Mutating a nanobody against MftB

The target was the mycofactocin system protein MftB from an unclassified Sanguibacter: MSYVLNPSLEIVEAEGGGIALDKKSGAYLQLNPLGFTVLQAMIDGRSLAEIHDDLVQEFPEQAGRIGADLDALEQDLLARSVVKKARR

The starting nanobody, numbered sequentially along its chain, was: QVQLQESGGGLVAAGGSLRLSCAASGNTSSIIRIGWYRQAPGKERELVASIIRGILTYYADSVKGRFTISRDNAKNTVYLAMASLKPEDTAVYYCAASVRYSRRLFGIVDGEDDYWGQGTQVTVSS

Predicted structure:
Amino acid sequence: MSYVLNPSLEIVEAEGGGIALDKKSGAYLQLNPLGFTVLQAMIDGRSLAEIHDDLVQEFPEQAGRIGADLDALEQDLLARSVVKKARR
Amino acid sequence: QVQLQESGGGLVAAGGSLRLSCAASGNTSSIIRIGWYRQAPGKERELVASIIRGILTYYADSVKGRFTISRDNAKNTVYLAMASLKPEDTAVYYCAASVRYSRRLFGIVDGEDDYWGQGTQVTVSS
Repeated sequence: MSYVLNPSLEIVEAEGGGIALDKKSGAYLQLNPLGFTVLQAMIDGRSLAEIHDDLVQEFPEQAGRIGADLDALEQDLLARSVVKKARR
Repeated sequence: QVQLQESGGGLVAAGGSLRLSCAASGNTSSIIRIGWYRQAPGKERELVASIIRGILTYYADSVKGRFTISRDNAKNTVYLAMASLKPEDTAVYYCAASVRYSRRLFGIVDGEDDYWGQGTQVTVSS
């Protein structure tokens, strides 16, 4: 399953993290560096399982929490309409 | 801490122009966004324009094409150039600064307006 960025958002990278501006309302969100990296991978078509495996390899001492943290981030991104699940 | 000082308000005839300034001092390197808000008597405060990192701009529909937000990094100052002013633009205008959060290792947070100026009155006569 893949994700697409909400087209009303513009994103800039800021010191490793990201800032997403909603062009319709002027509201904005901040993503920390790892959150921004995950968002980019999701939009690039990587699955959460692939992202999980990459993060475990990069941060092995945090392997036990990465799954829950990814699930929470996905839920936040969907709930805030930052991303939508792709059709097809 | 960040302090903000607005200036440039005043009385202007309809169709006229004003330029508001928002001068920032203190820990200005932490600022990622400056927004201009306005509040007319009896109305809720509304976001009029904002600028993120000097690059991403937002304008409310009511001011698109008439207002321009810009930043002068050398002076730590954000401007709101207001043209083709209408009586309904009459309000107290506030600038607000938002700073970077660093509280979460892994996640996303809503943006906030952390620091506010005192406001400057703009009155547009018909």

All structures and binding outcomes here are computed predictions, and none was checked by experiment.

In trial 1, with R33→A + L105→R included, the binder was predicted to track the starting design closely. In CDR1, alanine still touched target Y28, as arginine had. In CDR3, position 105 kept its hydrogen bond to target N32, a backbone bond that needs no particular side chain. With both contacts preserved and no clear gain, the starting design remained the current lead.

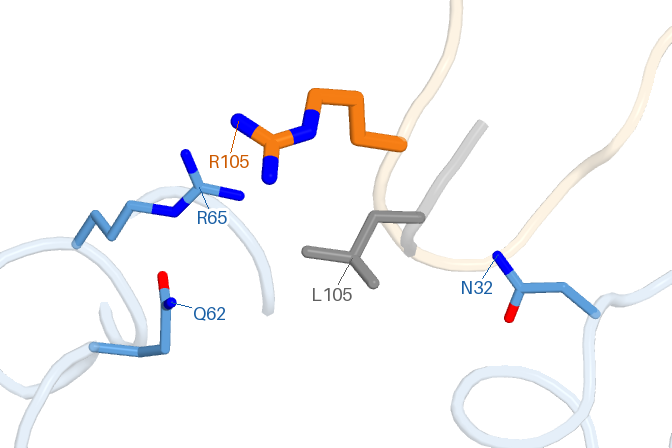
L105→R near target N32, Q62 and R65, with the old side chain gray, the new one orange and target residues blue. The close-ups each come from a single predicted structure, whose polar contacts are dashed; the discussion ignores those that don't recur across predictions.

Trial 2 evaluated I52→V + L56→T, which was predicted to bind more weakly than the current lead. These CDR2 residues had covered a largely hydrophobic strand surface, I52 against target I19, L21 and Y28, and L56 against target E10, V12 and L21. The variant could not be placed reliably and was dropped. A shorter side chain and a more polar one may have covered that surface less well.

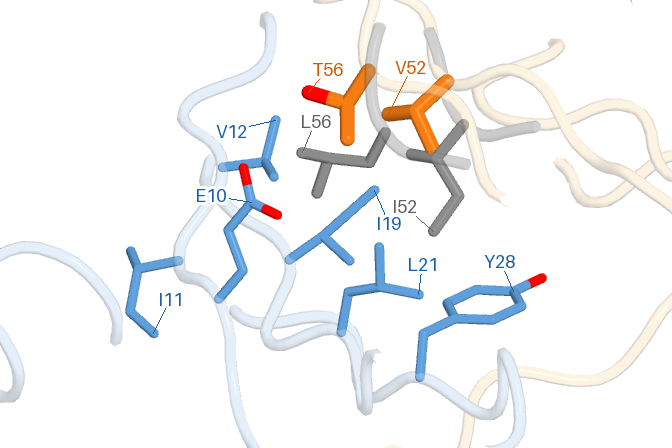
I52→V + L56→T with target E10, V12, I19, L21 and Y28.

In trial 3's simulated complex, R53→A + Y101→F + R104→G was predicted to bind more favorably than the current lead. In CDR3, F101 kept the backbone hydrogen bond to target Q30 and also rested against target Q30 and L31, while G104 retained the backbone bond to target N32. In CDR2, A53 only grazed target A14, where arginine had lain. Neither arginine side chain seemed essential, though no single mutation could be credited. All three were carried forward.

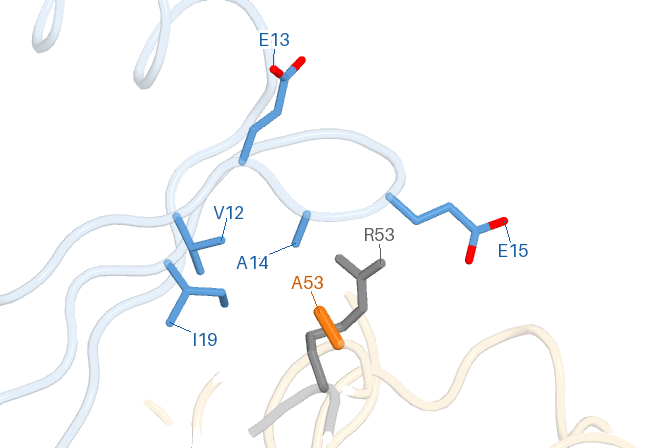
R53→A beside target V12, E13, A14, E15 and I19.

For R33→N + F106→R in trial 4, the predicted verdict was unfavorable. R33 had leaned on target Y28, and F106 in CDR3 had nestled among the target's helices, touching L34, G35, V38, L55, D69, L70 and L73. The model found no dependable arrangement for the variant, which was discarded. Putting a charge in that mostly nonpolar pocket was the likelier problem, although the asparagine may have contributed.

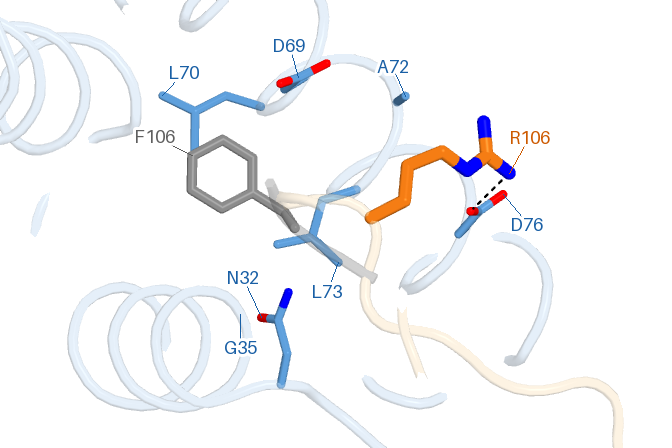
F106→R with target G35, D69, L70 and L73.

With S98→D alone in trial 5, the binder was expected to outbind the current lead. Serine at this CDR3 position had hydrogen-bonded to target Y28. Aspartate kept that bond and also lay against the tyrosine, and a carboxylate is plausibly a better partner for a tyrosine hydroxyl. Other contacts shifted both ways, with binder L56 reaching target I19 and binder V99 losing its backbone bond to target Q30. D98 joined the current lead.

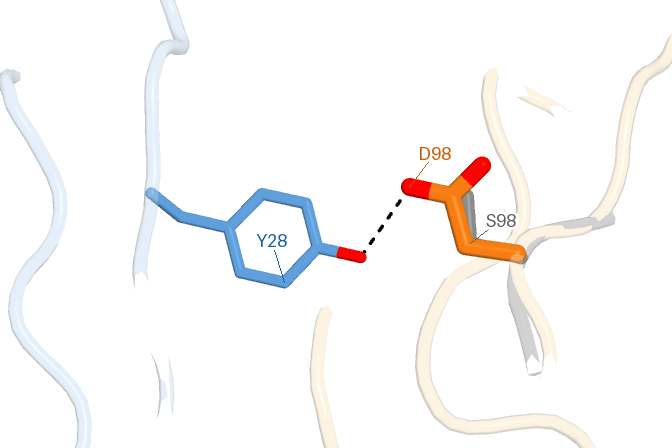
S98→D at target Y28, with the old binder laid onto the new pose.

Trial 6 tested R33→A + D113→Y, which was predicted to bind far more strongly than the current lead. D113 in CDR3 had made no lasting target contact, whereas Y113 settled against target Y28. A33 still touched that same residue, and binder D98 gained a hydrogen bond to target Q30. The smaller alanine may have made room for the new ring, but neither mutation was tested alone. Both were carried forward.

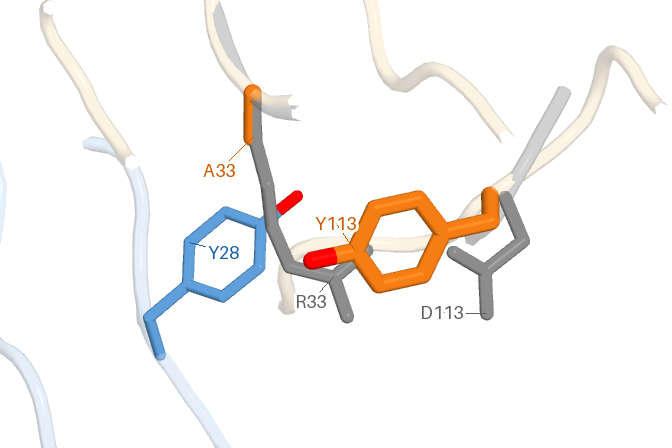
R33→A + D113→Y around target Y28, with the old binder laid onto the new pose.

In the modelled complex of trial 7, F101→L was expected to bind less favorably than the current lead. F101 had made a backbone hydrogen bond to target Q30, while leucine had no persistent contact. Binder G104 and G107 also lost their bonds to target N32, although binder F106 gained one. The aromatic ring may have helped hold CDR3 in shape, and it was retained.

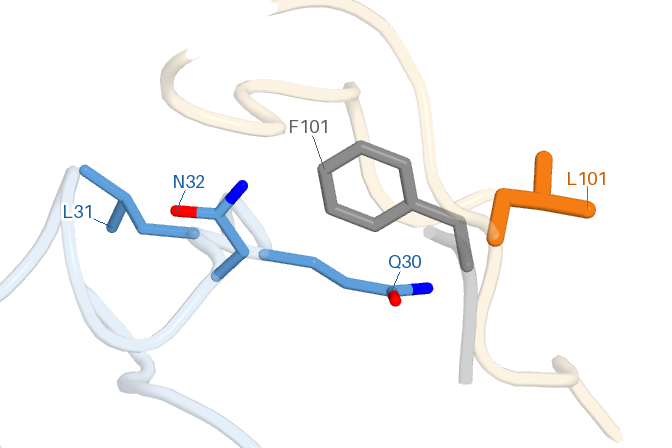
F101→L near target Q30, L31 and N32.

The predicted verdict on I52→V + Y58→L in trial 8 was strongly unfavorable. In CDR2, Y58 had spread across target L21, K23, S25 and G26, next to the patch covered by I52. No trustworthy pose emerged, and the pair was rejected. Both replacements were hydrophobic but smaller, suggesting that size and shape mattered on this surface too.

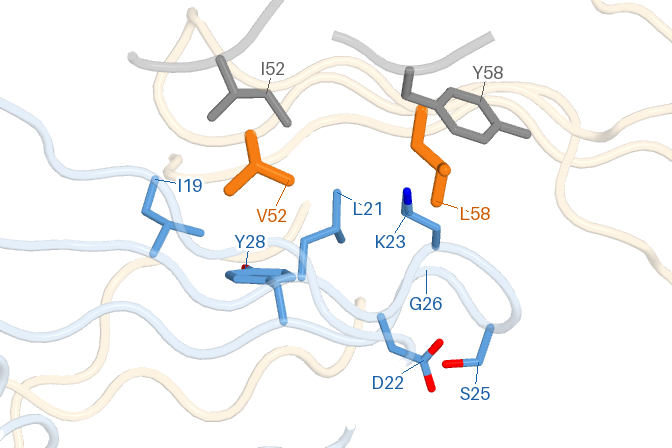
I52→V + Y58→L with target I19, L21, K23, S25, G26 and Y28.

With F101→W + L105→Y + F106→K in trial 9, the binder was predicted to underperform the current lead. W101 kept the backbone bond to target Q30 and rested against target Q30 and N32. However, Y105 lost leucine's contacts with target N32, L34 and R65, and K106 left the helical pocket, merely brushing target N32. As with arginine earlier, a charge at 106 seemed a poor substitute for the ring. None of the three was kept.

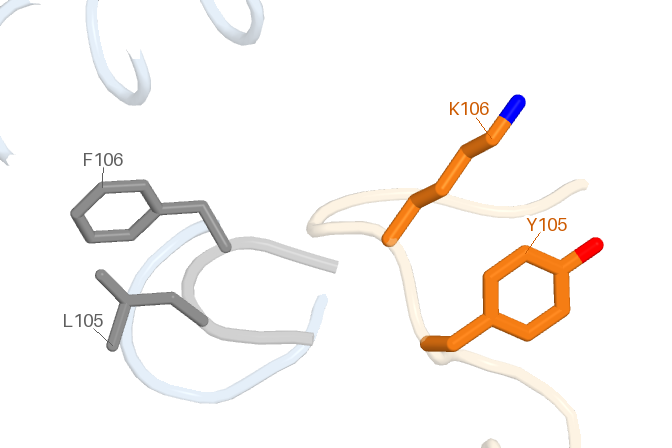
L105→Y + F106→K, with the old binder laid onto the new pose and no target residue close enough to draw.

Trial 10 evaluated L105→Y + V109→I, which had weaker predicted binding than the current lead. Y105 lay against target L34, R65 and D69 but lacked leucine's backbone bond to target N32. I109 kept the backbone pairing with target Q30 but no longer rested against it as valine had. The extra bulk may have disturbed the seating of CDR3, and both mutations were dropped.

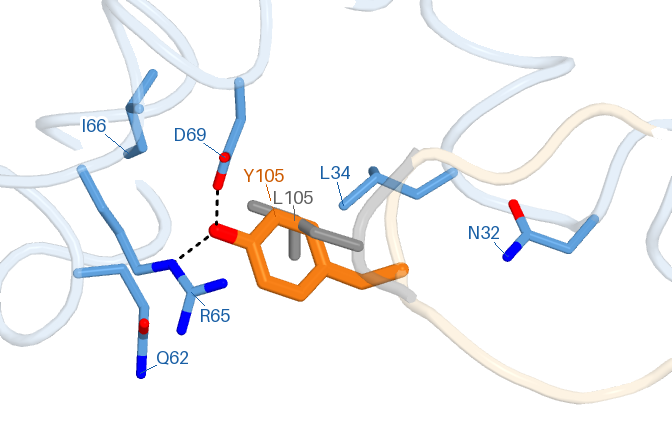
L105→Y among target N32, L34, R65 and D69.

In trial 11's simulation, I108→D was predicted to bind far less favorably than the current lead. This CDR3 isoleucine had fitted against target L29, L31 and R80. Aspartate gave up those contacts for a backbone bond to target Q30, and binder D98 and V99 lost their bonds to that glutamine. Despite the nearby arginine, the site appeared to need a hydrophobic side chain, so I108 stayed.

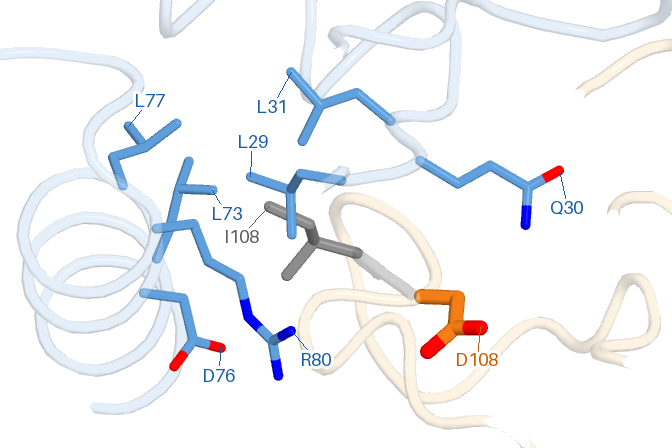
I108→D with target L29, Q30, L31, L73 and R80.

For A53→G + D98→S + F101→Y in trial 12, the computed verdict was unfavorable. S98 still bonded to target Y28 but lacked aspartate's bond to target Q30. G53, like alanine, only skimmed the target, and Y101 preserved the backbone bond to target Q30. Undoing the gain from trial 5 probably contributed, though the other mutations could have too. The current lead was unchanged.

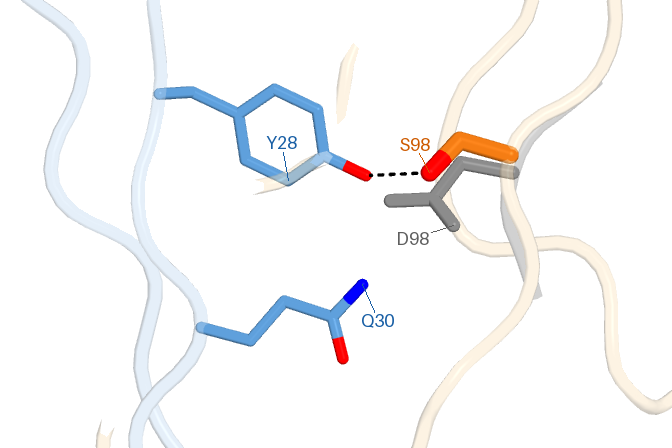
D98→S beside target Y28 and Q30.

With Y58→L + I108→H in trial 13, the binder was expected to fall far behind the current lead. Y58 had covered target L21 and the turn following it, while I108 had occupied the site at target L29, L31 and R80. The variant could not be positioned with confidence and was set aside. A lost ring at 58 or a polar one at 108 could each explain the result.

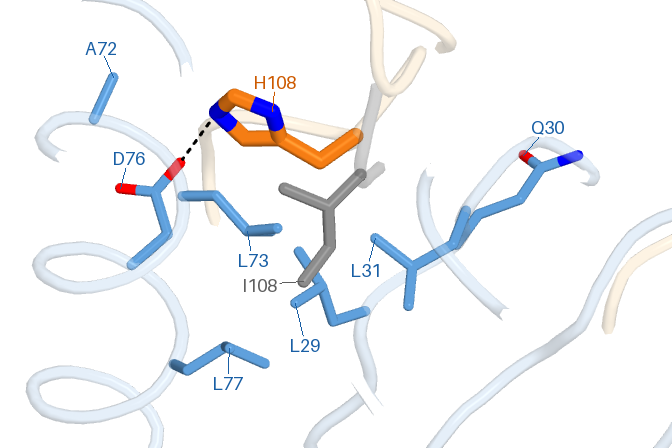
I108→H with target L29, Q30, L31, L73 and L77.

Trial 14 tested D98→S + L105→Y, which was predicted to bind more weakly than the current lead. Serine again lacked the bond to target Q30. Y105 kept its contacts with target N32 and R65 but lost target L34, and neighboring binder F106 lost touch with target G35 and V38. Tyrosine may have nudged that ring within its pocket, but its effect could not be separated from that of serine. Neither was kept.

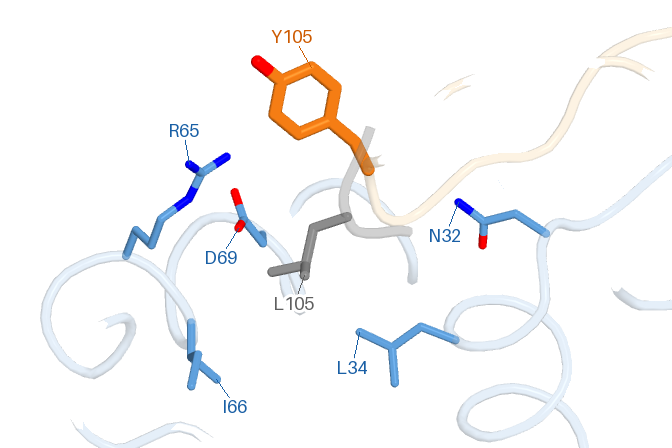
L105→Y near target N32, L34, R65 and D69.

In the simulated complex of trial 15, L105→R was expected to bind about as favorably as the current lead. Arginine kept the backbone bond to target N32 and the contact with target L34, and traded target R65 for a hydrogen bond to target Q62. Binder F106 lost contact with target G35 and L70, so gains and losses may have cancelled. Position 105 evidently tolerated a flexible, charged side chain, but leucine was retained.

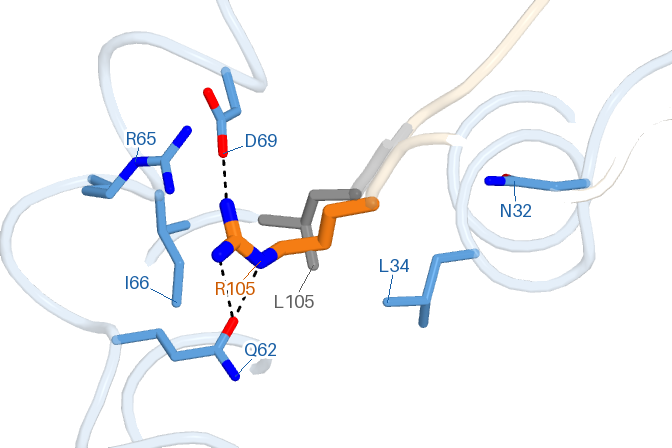
L105→R among target N32, L34, Q62 and R65.

The predicted verdict on I32→Y + D98→S + F101→L in trial 16 was strongly unfavorable. In CDR1, Y32 added target Y28 and Q30 to isoleucine's contact with target I19. S98 lacked the bond to target Q30, while L101 kept its backbone bond this time. The contacts did not explain so large a drop, although S98 and L101 had each been the poorer choice in a single-mutation comparison. The variant was discarded.

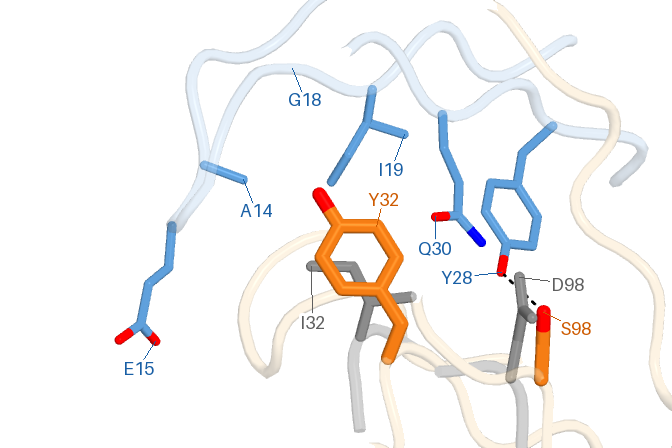
I32→Y + D98→S with target I19, Y28 and Q30.

With L56→D + I108→K in trial 17, the binder was predicted to trail the current lead by a wide margin. L56 had lain across target E10, V12, I19 and L21, and I108 against target L29, L31 and R80. No reliable complex was obtained, and the pair was dropped. Each mutation put a charge on a hydrophobic patch beside a like-charged target residue, E10 or R80, which probably suited neither site.

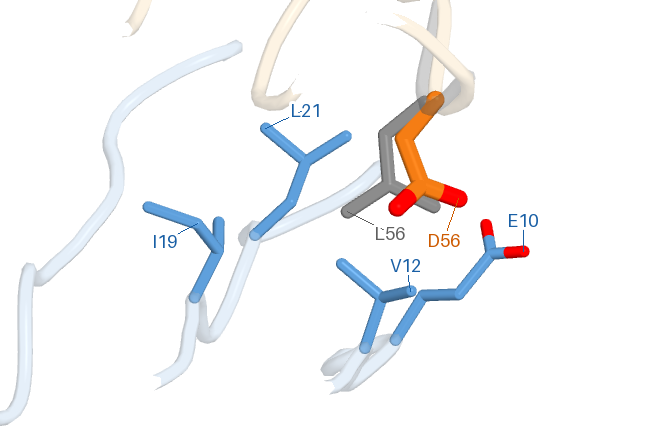
L56→D by target E10, V12, I19 and L21, with the variant laid onto the earlier design's pose.

Trial 18 evaluated I32→L + I52→P + L105→G, which had far weaker predicted binding than the current lead. L32 kept target I19 and added target Q30, but P52 lost target Y28, and G105 lost target L34 and R65, keeping only its backbone bond to target N32. Binder I55 and L56 also lost contacts. Proline may have distorted CDR2 while glycine loosened CDR3, and none of the mutations was carried forward.

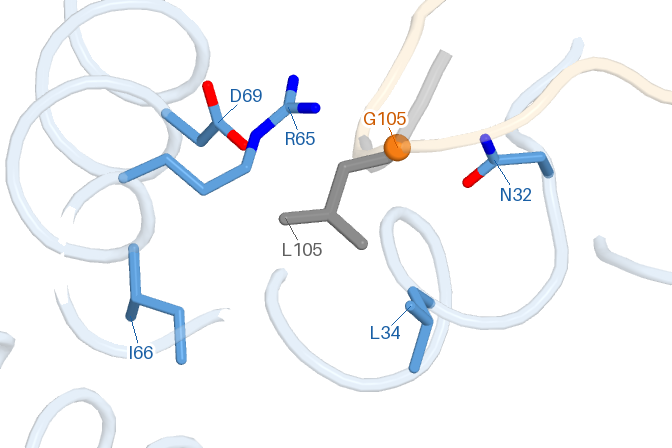
L105→G with target N32, L34, R65 and D69.

In trial 19's simulation, Y58→R + D98→K was predicted to bind far less favorably than the current lead. Y58 had rested on target L21, K23, S25 and G26, and D98 had hydrogen-bonded to target Y28 and Q30. The variant's placement was uncertain, and it was rejected. Arginine may have been unwelcome near the target's lysines, and lysine could not accept hydrogen bonds as aspartate had.

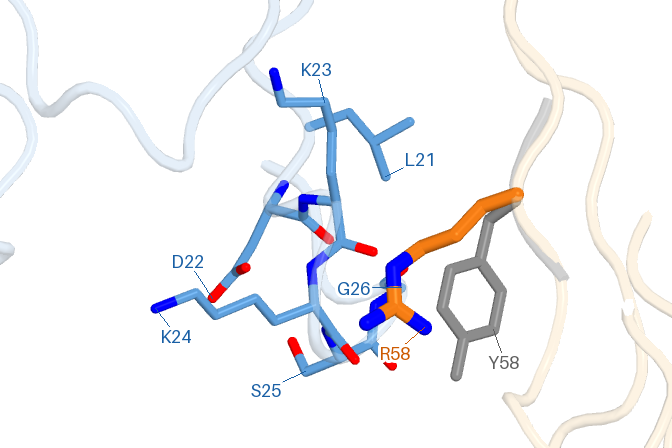
Y58→R by target L21, K23, K24, S25 and G26, with the variant laid onto the earlier design's pose.

The best design overall came from trial 6 and carried R33→A + R53→A + S98→D + Y101→F + R104→G + D113→Y. It was predicted to bind far better than the starting design, with moderate confidence in the interface. Its sequence was: QVQLQESGGGLVAAGGSLRLSCAASGNTSSIIAIGWYRQAPGKERELVASIIAGILTYYADSVKGRFTISRDNAKNTVYLAMASLKPEDTAVYYCAADVRFSRGLFGIVDGEYDYWGQGTQVTVSS

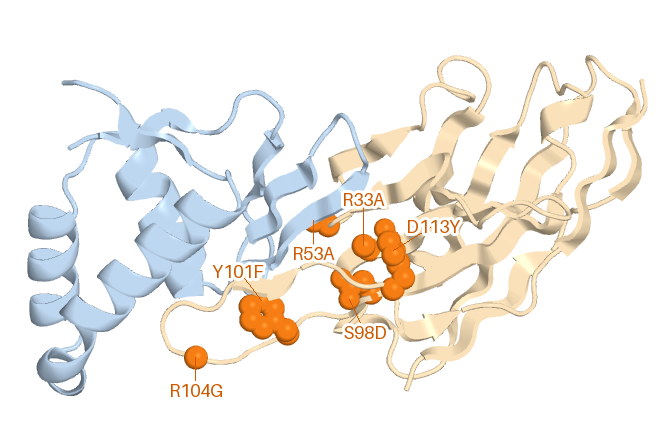
The final complex, with the target pale blue, the binder pale orange and side chains that differ from the start as orange spheres.

The predictions favor a binder that anchors CDR3 with two hydrophobic side chains: F106 in the target's helical pocket around L34, V38, L70 and L73, and I108 against target L29 and L31. They also favor preserving the loop's backbone bonds to target Y28, Q30 and N32, with an aromatic residue at binder 101, preferably phenylalanine. In CDR2, they favor keeping I52, L56 and Y58 over the strand surface around target I19 and L21. Around target Y28, they favor aspartate at binder 98 and the combination of A33 with Y113.

The predictions leave more freedom at binder 53 and 104, where small residues served, and at 105, where arginine matched leucine, although variants with tyrosine or glycine there fared worse. They argue against charged or polar replacements at binder 56, 106 and 108, smaller side chains at 52 and 58, and positive charge at 58 and 98. Of these warnings, only aspartate at 108 was tested alone, so the others are less certain.